Fitting a nanobody to a strand of the UPF0213 protein EH105704_02_02120

A protein surface that mixes strand, helix and loop poses two chemical problems at once. Its exposed backbone groups need hydrogen-bond partners at the proper distance and angle, while its side chains, some hydrophobic and some polar, need neighbours of a matching shape. The bacterial UPF0213 protein EH105704_02_02120 presents such a surface, and here a series of nanobody mutants is ranked against it. All structures and binding effects described are computed predictions, not laboratory measurements.

Target sequence: MNCWFLYLIRTADNRLYTGITTDTQRRLLQHQAGKGARALRGKGELTMVFTEKIGERSLALRIEYRIKQLPKQEKERLVAGEVALTDLFADLPAPAIRND

Starting nanobody: EVQLVESGGGVVQPGGSLRLSCAASGFTFSDYAMYWYRQAAGIERELIASIKYRGFTRYVDSVKGRFTISRDNSENTMYLQMNSLRAEDTGLYYCAKLANPRQGGFWVKISYFDVWGQGTLVTVSS

Computed backbone of the complex, before any changes:
């Protein structure tokens, strides 16, 4: 079953990149190999610092769009767990499949 | 060797309280988000709560206001205080750690937990 996740990657120069994928481990390897997003090429070591199950692709795309627009300070609060996605998106449903 | 050992389960009447402990060893406990799951007979493990490496907490709706997760990094131990227990809280309670340090998120993929405890049984019955 394809379930989409929101993720954040930290670059070596301490920037946060937002993305979605069905396989966060595979996607990180693609980015690290220079085969992923152009914005992450040549940015040194990449660290996955946030993952969260969303579910359907359309919802994940909507969340990705809004998270990308957040200032870095707010993305850092999300990474630390100080703010939850449900705090930022009041109508975000709990994932339908908890144990994928 | 990395280990998680749960304790504190038991039999309690509805409305009662229990405090679970998860003793950790073999890794730098303070760097990791820690999670509680439970499993009732015949169903899949259910996420209950998490506590992040900086101490921020999250709960599923069914336990909010009744359960409190905490950690004592000096004792390498996470706790789950369970109040106002109900029959539906009956199950085997597991603690788990994410494989990567300093990672956030609540609804993470269950396969990303590299170490689980053996579980401690909580039975709520009248």
């Amino acid at each position: 079953m394809n379930c989409w996740f929101l993720y954040l990657i930290r670059t070596a120069d301490n920037r946060l990149y937002t993305g979605i994928t069905t396989d966060t481990q595979r996607r990180l390897l693609q980015h690290q190999a220079g085969k992923g997003a152009r914005a992450l090429r040549g940015k040194g070591e990449l660290t996955m610092v946030f993952t969260e199950k969303i579910g359907e692709r359309s919802l994940a795309l909507r969340i990705e769009y809004r998270i990308k627009q957040l200032p870095k300070q707010e993305k850092e609060r999300l990474v630390a767990g100080e703010v939850a996605l449900t705090d930022l998106f009041a109508d975000l449903p709990a994932p339908a499949i908890r144990n994928d | 060797e990395v280990q998680l050992v749960e304790s504190g389960g038991g039999v309690v009447q509805p409305g009662g309280s229990l405090r679970l402990s998860c003793a950790a060893s073999g890794f730098t406990f303070s760097d990791y988000a820690m999670y509680w799951y439970r499993q009732a007979a015949g169903i899949e493990r259910e996420l209950i709560a998490s506590i992040k490496y900086r101490g921020f907490t999250r709960y599923v709706d069914s336990v909010k206001g009744r359960f409190t997760i905490s950690r004592d990094n000096s004792e390498n131990t996470m706790y789950l205080q369970m109040n106002s227990l109900r029959a539906e809280d009956t199950g085997l309670y597991y603690c788990a750690k994410l494989a990567n340090p300093r990672q956030g998120g609540f609804w993470v993929k269950i396969s990303y937990f590299d170490v689980w405890g053996q579980g401690t049984l909580v039975t709520v019955s009248s």

Residues are numbered sequentially along each chain, not by an antibody scheme. The binder's CDR3 lies along a target strand, where its G104 and W107 make backbone hydrogen bonds with target V49, T51 and K53. In CDR2, F56 rests on target G81 and E82, and R58 on target A84. Each mutant is made from, and compared with, the best design so far, called the template. Replacements always refer to the binder.

With Q103→I in place, the binder is predicted to underperform the starting template. The CDR3 glutamine lies against target V49 and hydrogen-bonds to target T51. Isoleucine cannot make that bond, and it branches close to the backbone. The mutant has no reliably modelled pose, however, so its contacts cannot show what matters.

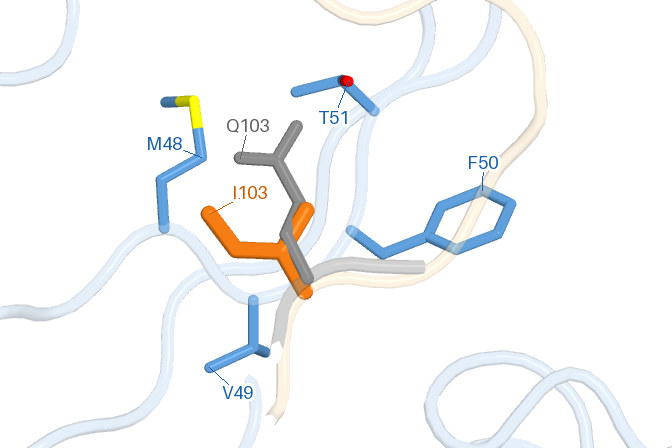
Q103→I is shown with the old side chain in gray, the new one in orange, and target M48, V49, F50 and T51 in blue. Only one of the repeated predictions is pictured each time, with dashes for its possible hydrogen bonds; the text follows the consensus of the predictions, so the two can differ.

With Q103→A, the binder is expected to bind far more tightly. Alanine also gives up the hydrogen bond to target T51, yet its methyl group still reaches target V49. The bond is evidently dispensable, and a small side chain may let the loop sit against the strand more easily than glutamine or isoleucine does. This mutant becomes the template.

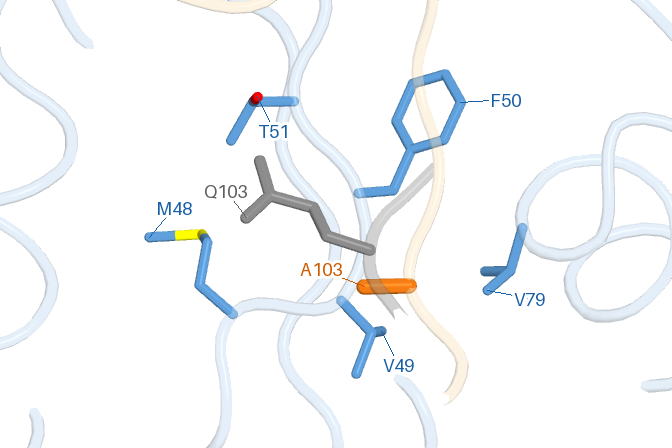
Q103→A is shown with target M48, V49, F50, T51 and V79.

In this model, Y112→Q appears to leave the binder worse at binding the target. The tyrosine, late in CDR3, touches target T51 and hydrogen-bonds to target T24 and the backbone of Q25. Glutamine keeps the T51 contact and adds a hydrogen bond there, but loses the links to the helix, apparently a poor exchange in this template.

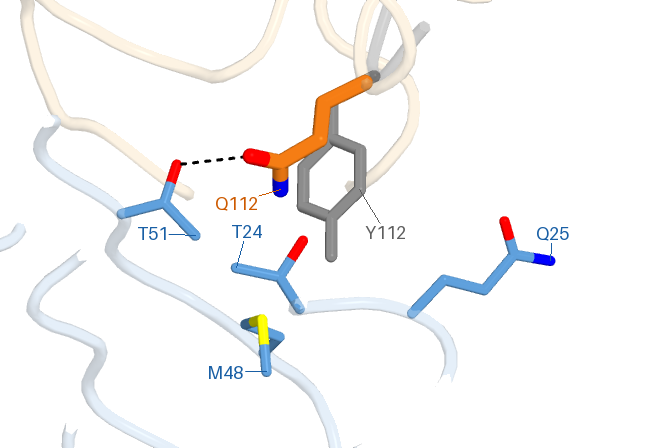
Y112→Q is shown with target T24, Q25, M48 and T51.

Predicted binding with Y53→M worsens sharply. In CDR2, the tyrosine sits against target A80, whereas the methionine mutant cannot be placed on the target with confidence. A flexible chain may be a poor substitute for the broad, rigid ring, and tyrosine stays.

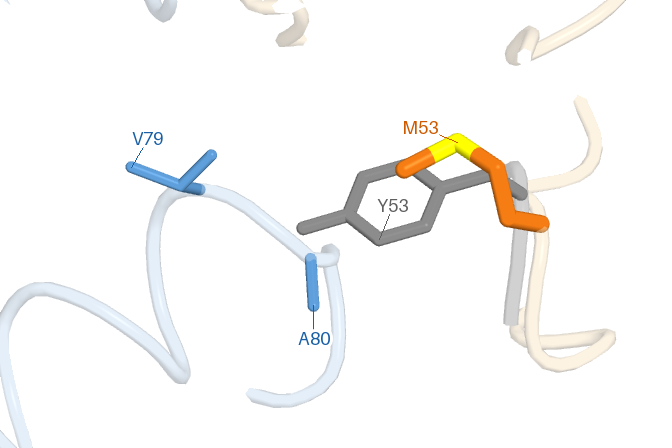
Y53→M is laid onto the template's pose beside target V79 and A80.

Versus the template, the K109→S mutant is predicted to be the stronger binder. The CDR3 lysine touches target F5 and D100. Serine keeps F5, leaves D100 and gains a hydrogen bond from its backbone to target T51. Nearby, binder Y112 picks up target M48 and loses its bond to the target Q25 backbone. Removing a long, charged side chain plausibly helps the loop settle, and S109 is carried forward.

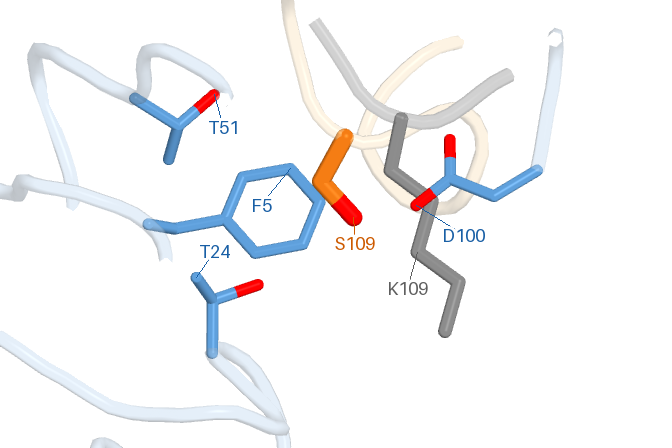
K109→S is shown with target F5, T24, T51 and D100.

When R102→S is introduced into the template, modelled binding declines steeply. This CDR3 arginine only grazes target V49 and V79, yet the serine mutant has no dependable pose. Such light contact does not explain the loss; the arginine may instead support the shape of the loop.

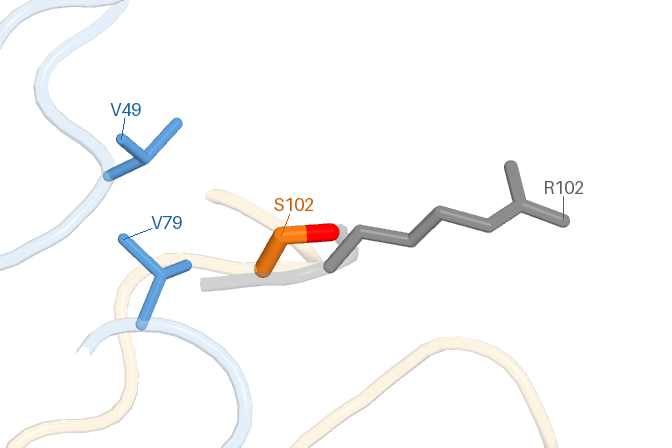
R102→S is laid onto the template's pose near target V49 and V79.

With F56→Y/G104→N in place, the binder is predicted to fall far short of the template. Binder F56 covers target G81 and E82, while G104 pairs its backbone with that of target V49. The mutant adds a hydroxyl to one and a whole side chain to the other, and its placement becomes uncertain. Crowding at the strand is a reasonable guess, but the two effects cannot be separated.

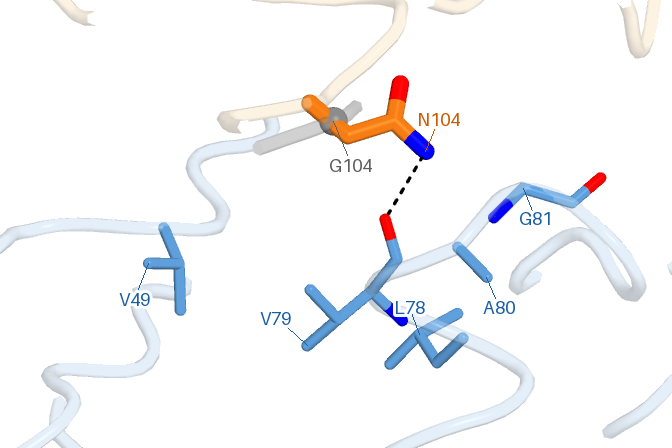
G104→N is shown with target V49, L78, V79, A80 and G81.

With S109→V, the binder is expected to bind about as tightly. Valine preserves the contact with target F5 and the backbone bond to target T51, and adds packing against T24 and T51, while binder I110 loses target D100. The position seems to accept a compact side chain, polar or not. With no clear gain, the template keeps serine.

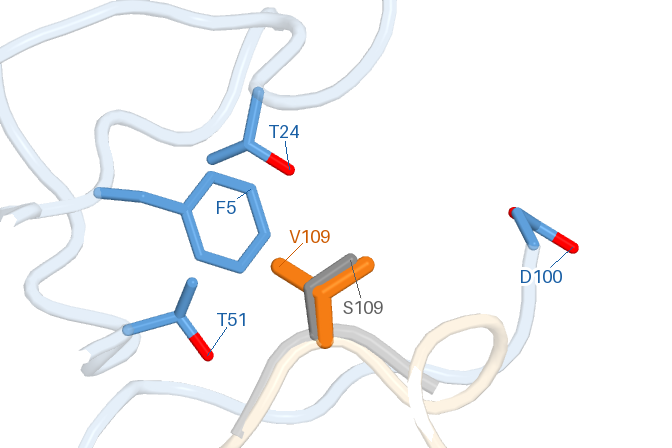
S109→V is shown with target F5, T24, T51 and D100.

In this model, N100→R appears to weaken binding. The CDR3 asparagine rests on target T47 and hydrogen-bonds to the backbone of target M48. Arginine retains only the T47 contact, and a backbone bond regained between binder G104 and target T51 does not compensate. The short amide probably has a better reach for the M48 backbone.

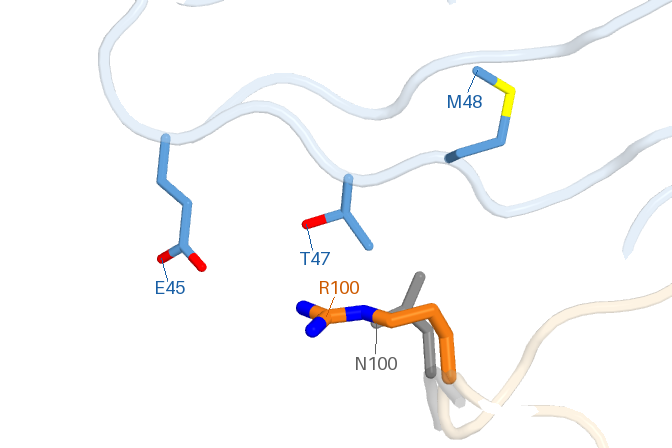
N100→R is shown with target E45, T47 and M48.

Computed binding with K52→G/G104→E worsens greatly. One replacement removes a CDR2 side chain that touches target A80, and the other puts a charged side chain where the binder's backbone meets target V49. No trustworthy pose results. As with the earlier pair, the loss of G104 is suspect, but its effect is not isolated.

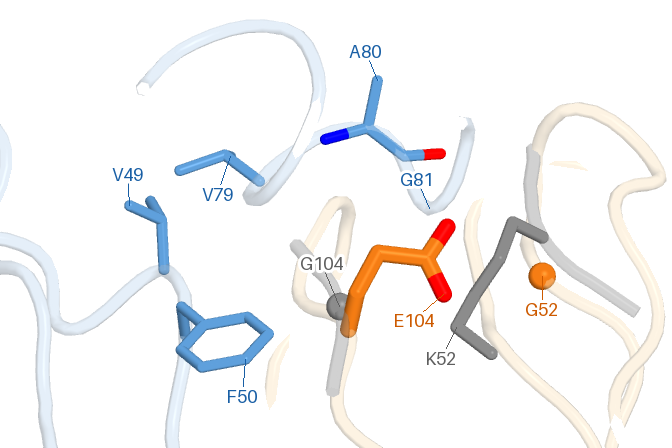
K52→G/G104→E is shown with target V49, F50, V79, A80 and G81.

Versus the template, the A103→I/Y112→M mutant is predicted to be much the weaker binder. Isoleucine touches target M48 as well as V49. Methionine keeps only target T51, abandoning tyrosine's packing on target T24, Q25 and M48 and its bond to the T24 backbone. Elsewhere, binder N100 leaves target T47 and M48, binder F56 takes over from Y53 at target A80, and binder G104 gains its bond to target T51. The interface seems to shift broadly, and neither replacement can be blamed alone.

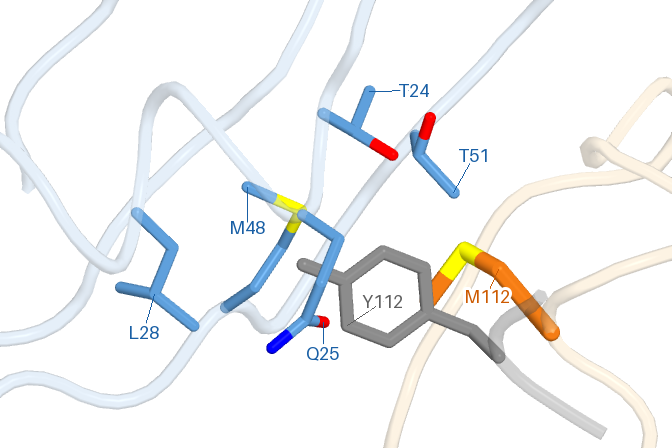
Y112→M is shown with target T24, Q25, L28, M48 and T51.

When K52→E/F56→S is introduced into the template, predicted binding declines. Glutamate touches target A80 and G81, but serine scarcely reaches the G81 and E82 that phenylalanine covered. New contacts from binder R54 to target A80 and from binder G104 to target T51 do not make up the difference. The cost could come from losing the ring, from placing an acid near target E82, or from both.

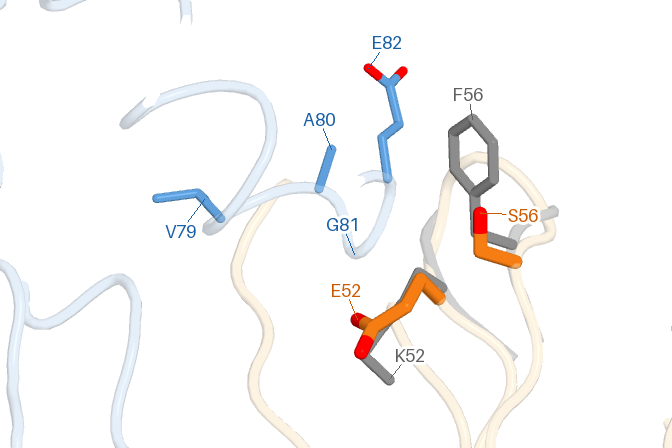
K52→E/F56→S is shown with target V79, A80, G81 and E82.

With K52→T/Y112→Q in place, the binder is predicted to outperform the template. Threonine touches target A80, as lysine did, and also hydrogen-bonds to its backbone. Glutamine retains target M48 and T51 but releases T24 and Q25. Binder S109 now packs against target T24 and T51, binder G104 regains its bond to T51, and binder I110 loses target D100. Since Y112→Q alone is unfavorable in an earlier template, the threonine is an appealing explanation, but glutamine may also behave differently beside S109. The gain belongs to the pair, and both enter the template.

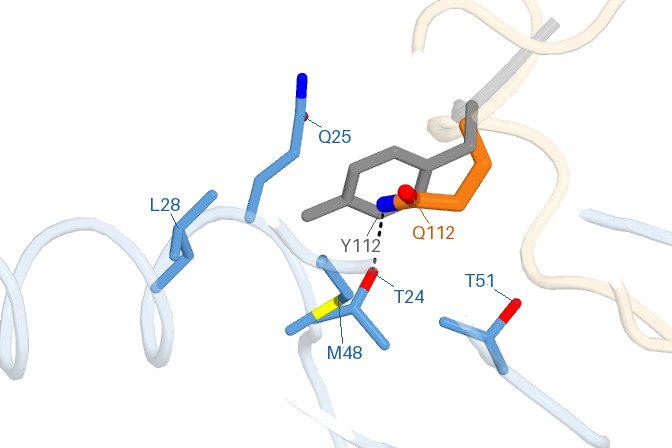
Y112→Q is shown with target T24, Q25, L28, M48 and T51.

With G105→D, the binder is expected to bind far less tightly. This CDR3 glycine only brushes target F50, T51 and E52, and the mutant has no well-defined pose to explain the result. Aspartate might be repelled by target E52, or might resist a backbone conformation that glycine adopts easily.

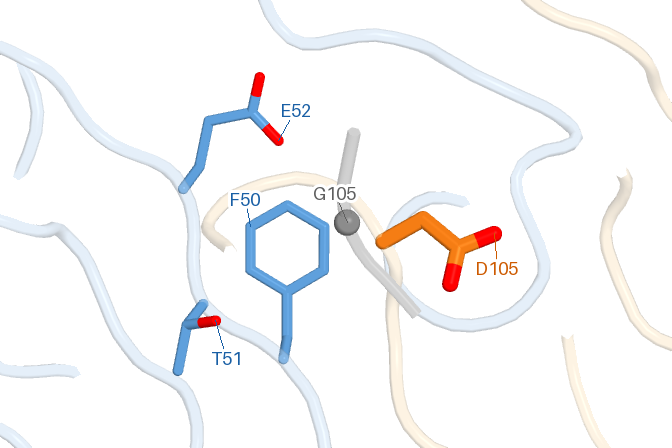
G105→D is laid onto the template's pose beside target F50, T51 and E52.

In this model, R102→Y appears to leave the binder much worse at binding the target. Again an arginine with only glancing contact at target V49 and V79 is removed, and again the pose becomes uncertain. Neither a small polar residue nor a large aromatic one substitutes, which suggests a role for the arginine's charge or hydrogen bonding that the interface contacts do not reveal.

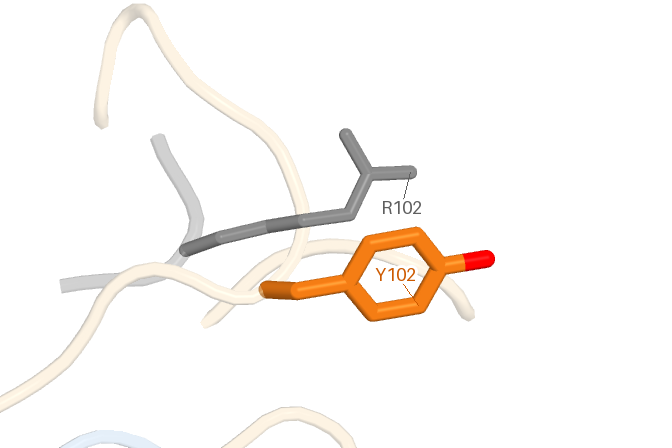
R102→Y is shown with no target residue close enough to be drawn.

Predicted binding with R58→T worsens greatly. The CDR2 arginine lies against target A84, whereas threonine makes no lasting contact with the target, and binder S109 loses its packing on target T51. Length probably matters here, since threonine seems too short to span the gap.

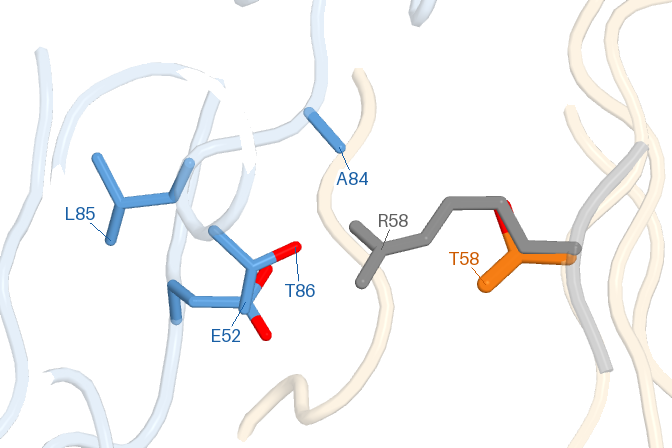
R58→T is shown with target E52, A84, L85 and T86.

Versus the template, the W107→F mutant is modelled as a roughly equal binder. Phenylalanine preserves the backbone hydrogen bonds to target E52 and K53 and still packs against target K53, P95 and I97. Packing on E52 is lost, as is that of binder S109 on target T51, at little apparent cost. The smaller ring seems sufficient, though the template retains tryptophan.

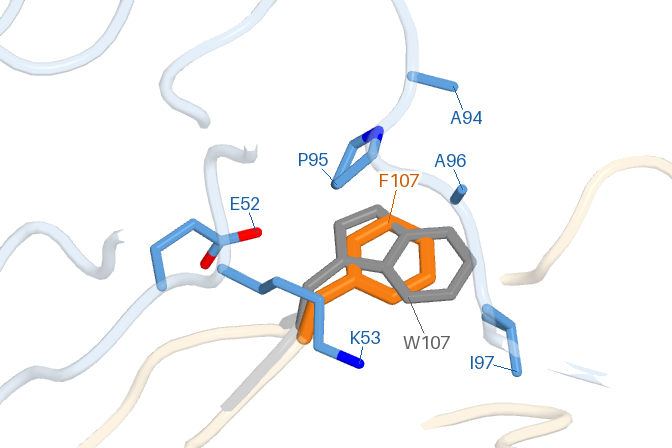
W107→F is shown with target E52, K53, A94, P95, A96 and I97.

When F56→G is introduced into the template, computed binding declines. Glycine leaves target G81 and E82 without the ring's cover. Binder R54 forms a salt bridge with target E82 and binder I110 regains target D100, while binder S109 loses its packing on target T51. A flat ring against this loop is apparently worth more than the new ion pair.

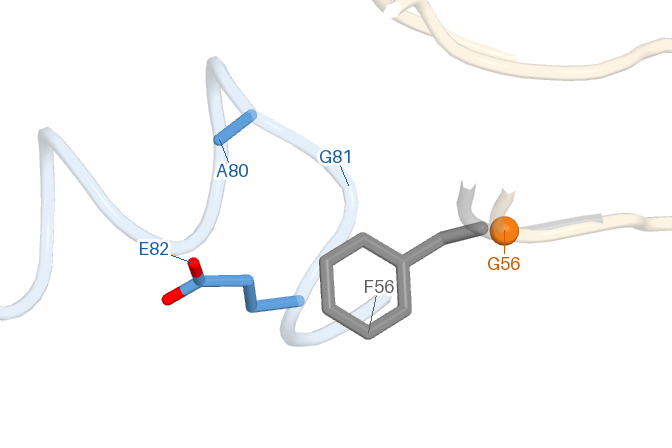
F56→G is shown with target A80, G81 and E82.

The best design of the series carries K52→T/Q103→A/K109→S/Y112→Q. It is predicted to bind far better than the starting nanobody, and its interface is modelled with confidence.

Final sequence: EVQLVESGGGVVQPGGSLRLSCAASGFTFSDYAMYWYRQAAGIERELIASITYRGFTRYVDSVKGRFTISRDNSENTMYLQMNSLRAEDTGLYYCAKLANPRAGGFWVSISQFDVWGQGTLVTVSS

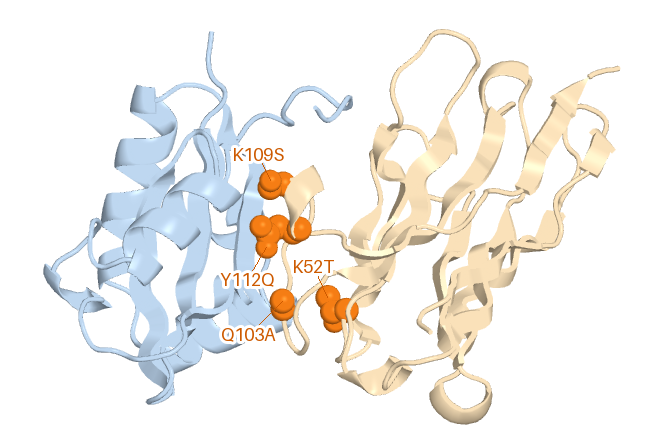
The whole final complex is shown with the target in pale blue, the binder in pale orange, and side chains that differ from the start as orange spheres.

The predictions favor a binder whose CDR3 follows the target strand from T47 to K53, held largely by hydrogen bonds involving the backbone. Binder N100, G104, F106, W107 and S109 supply these bonds. Around them the preference is mostly for small side chains: a short amide at 100, alanine at 103, glycine at 105 and probably at 104, and serine or valine at 109. Position 107 takes either tryptophan or phenylalanine against target P95 and I97. Glutamine at 112 lies on target M48 and T51, but is favored only in the company of binder T52 and S109.

In CDR2, the predictions favor threonine at 52 to meet the target A80 backbone, on the evidence of that same pair, along with aromatic rings at 53 and 56 over target A80 to E82 and a long arginine at 58 reaching target A84. They argue against trimming the side chains at 53, 56 and 58, against adding bulk or charge at binder positions 103 to 105, and against replacing binder R102 merely because it makes so little contact with the target.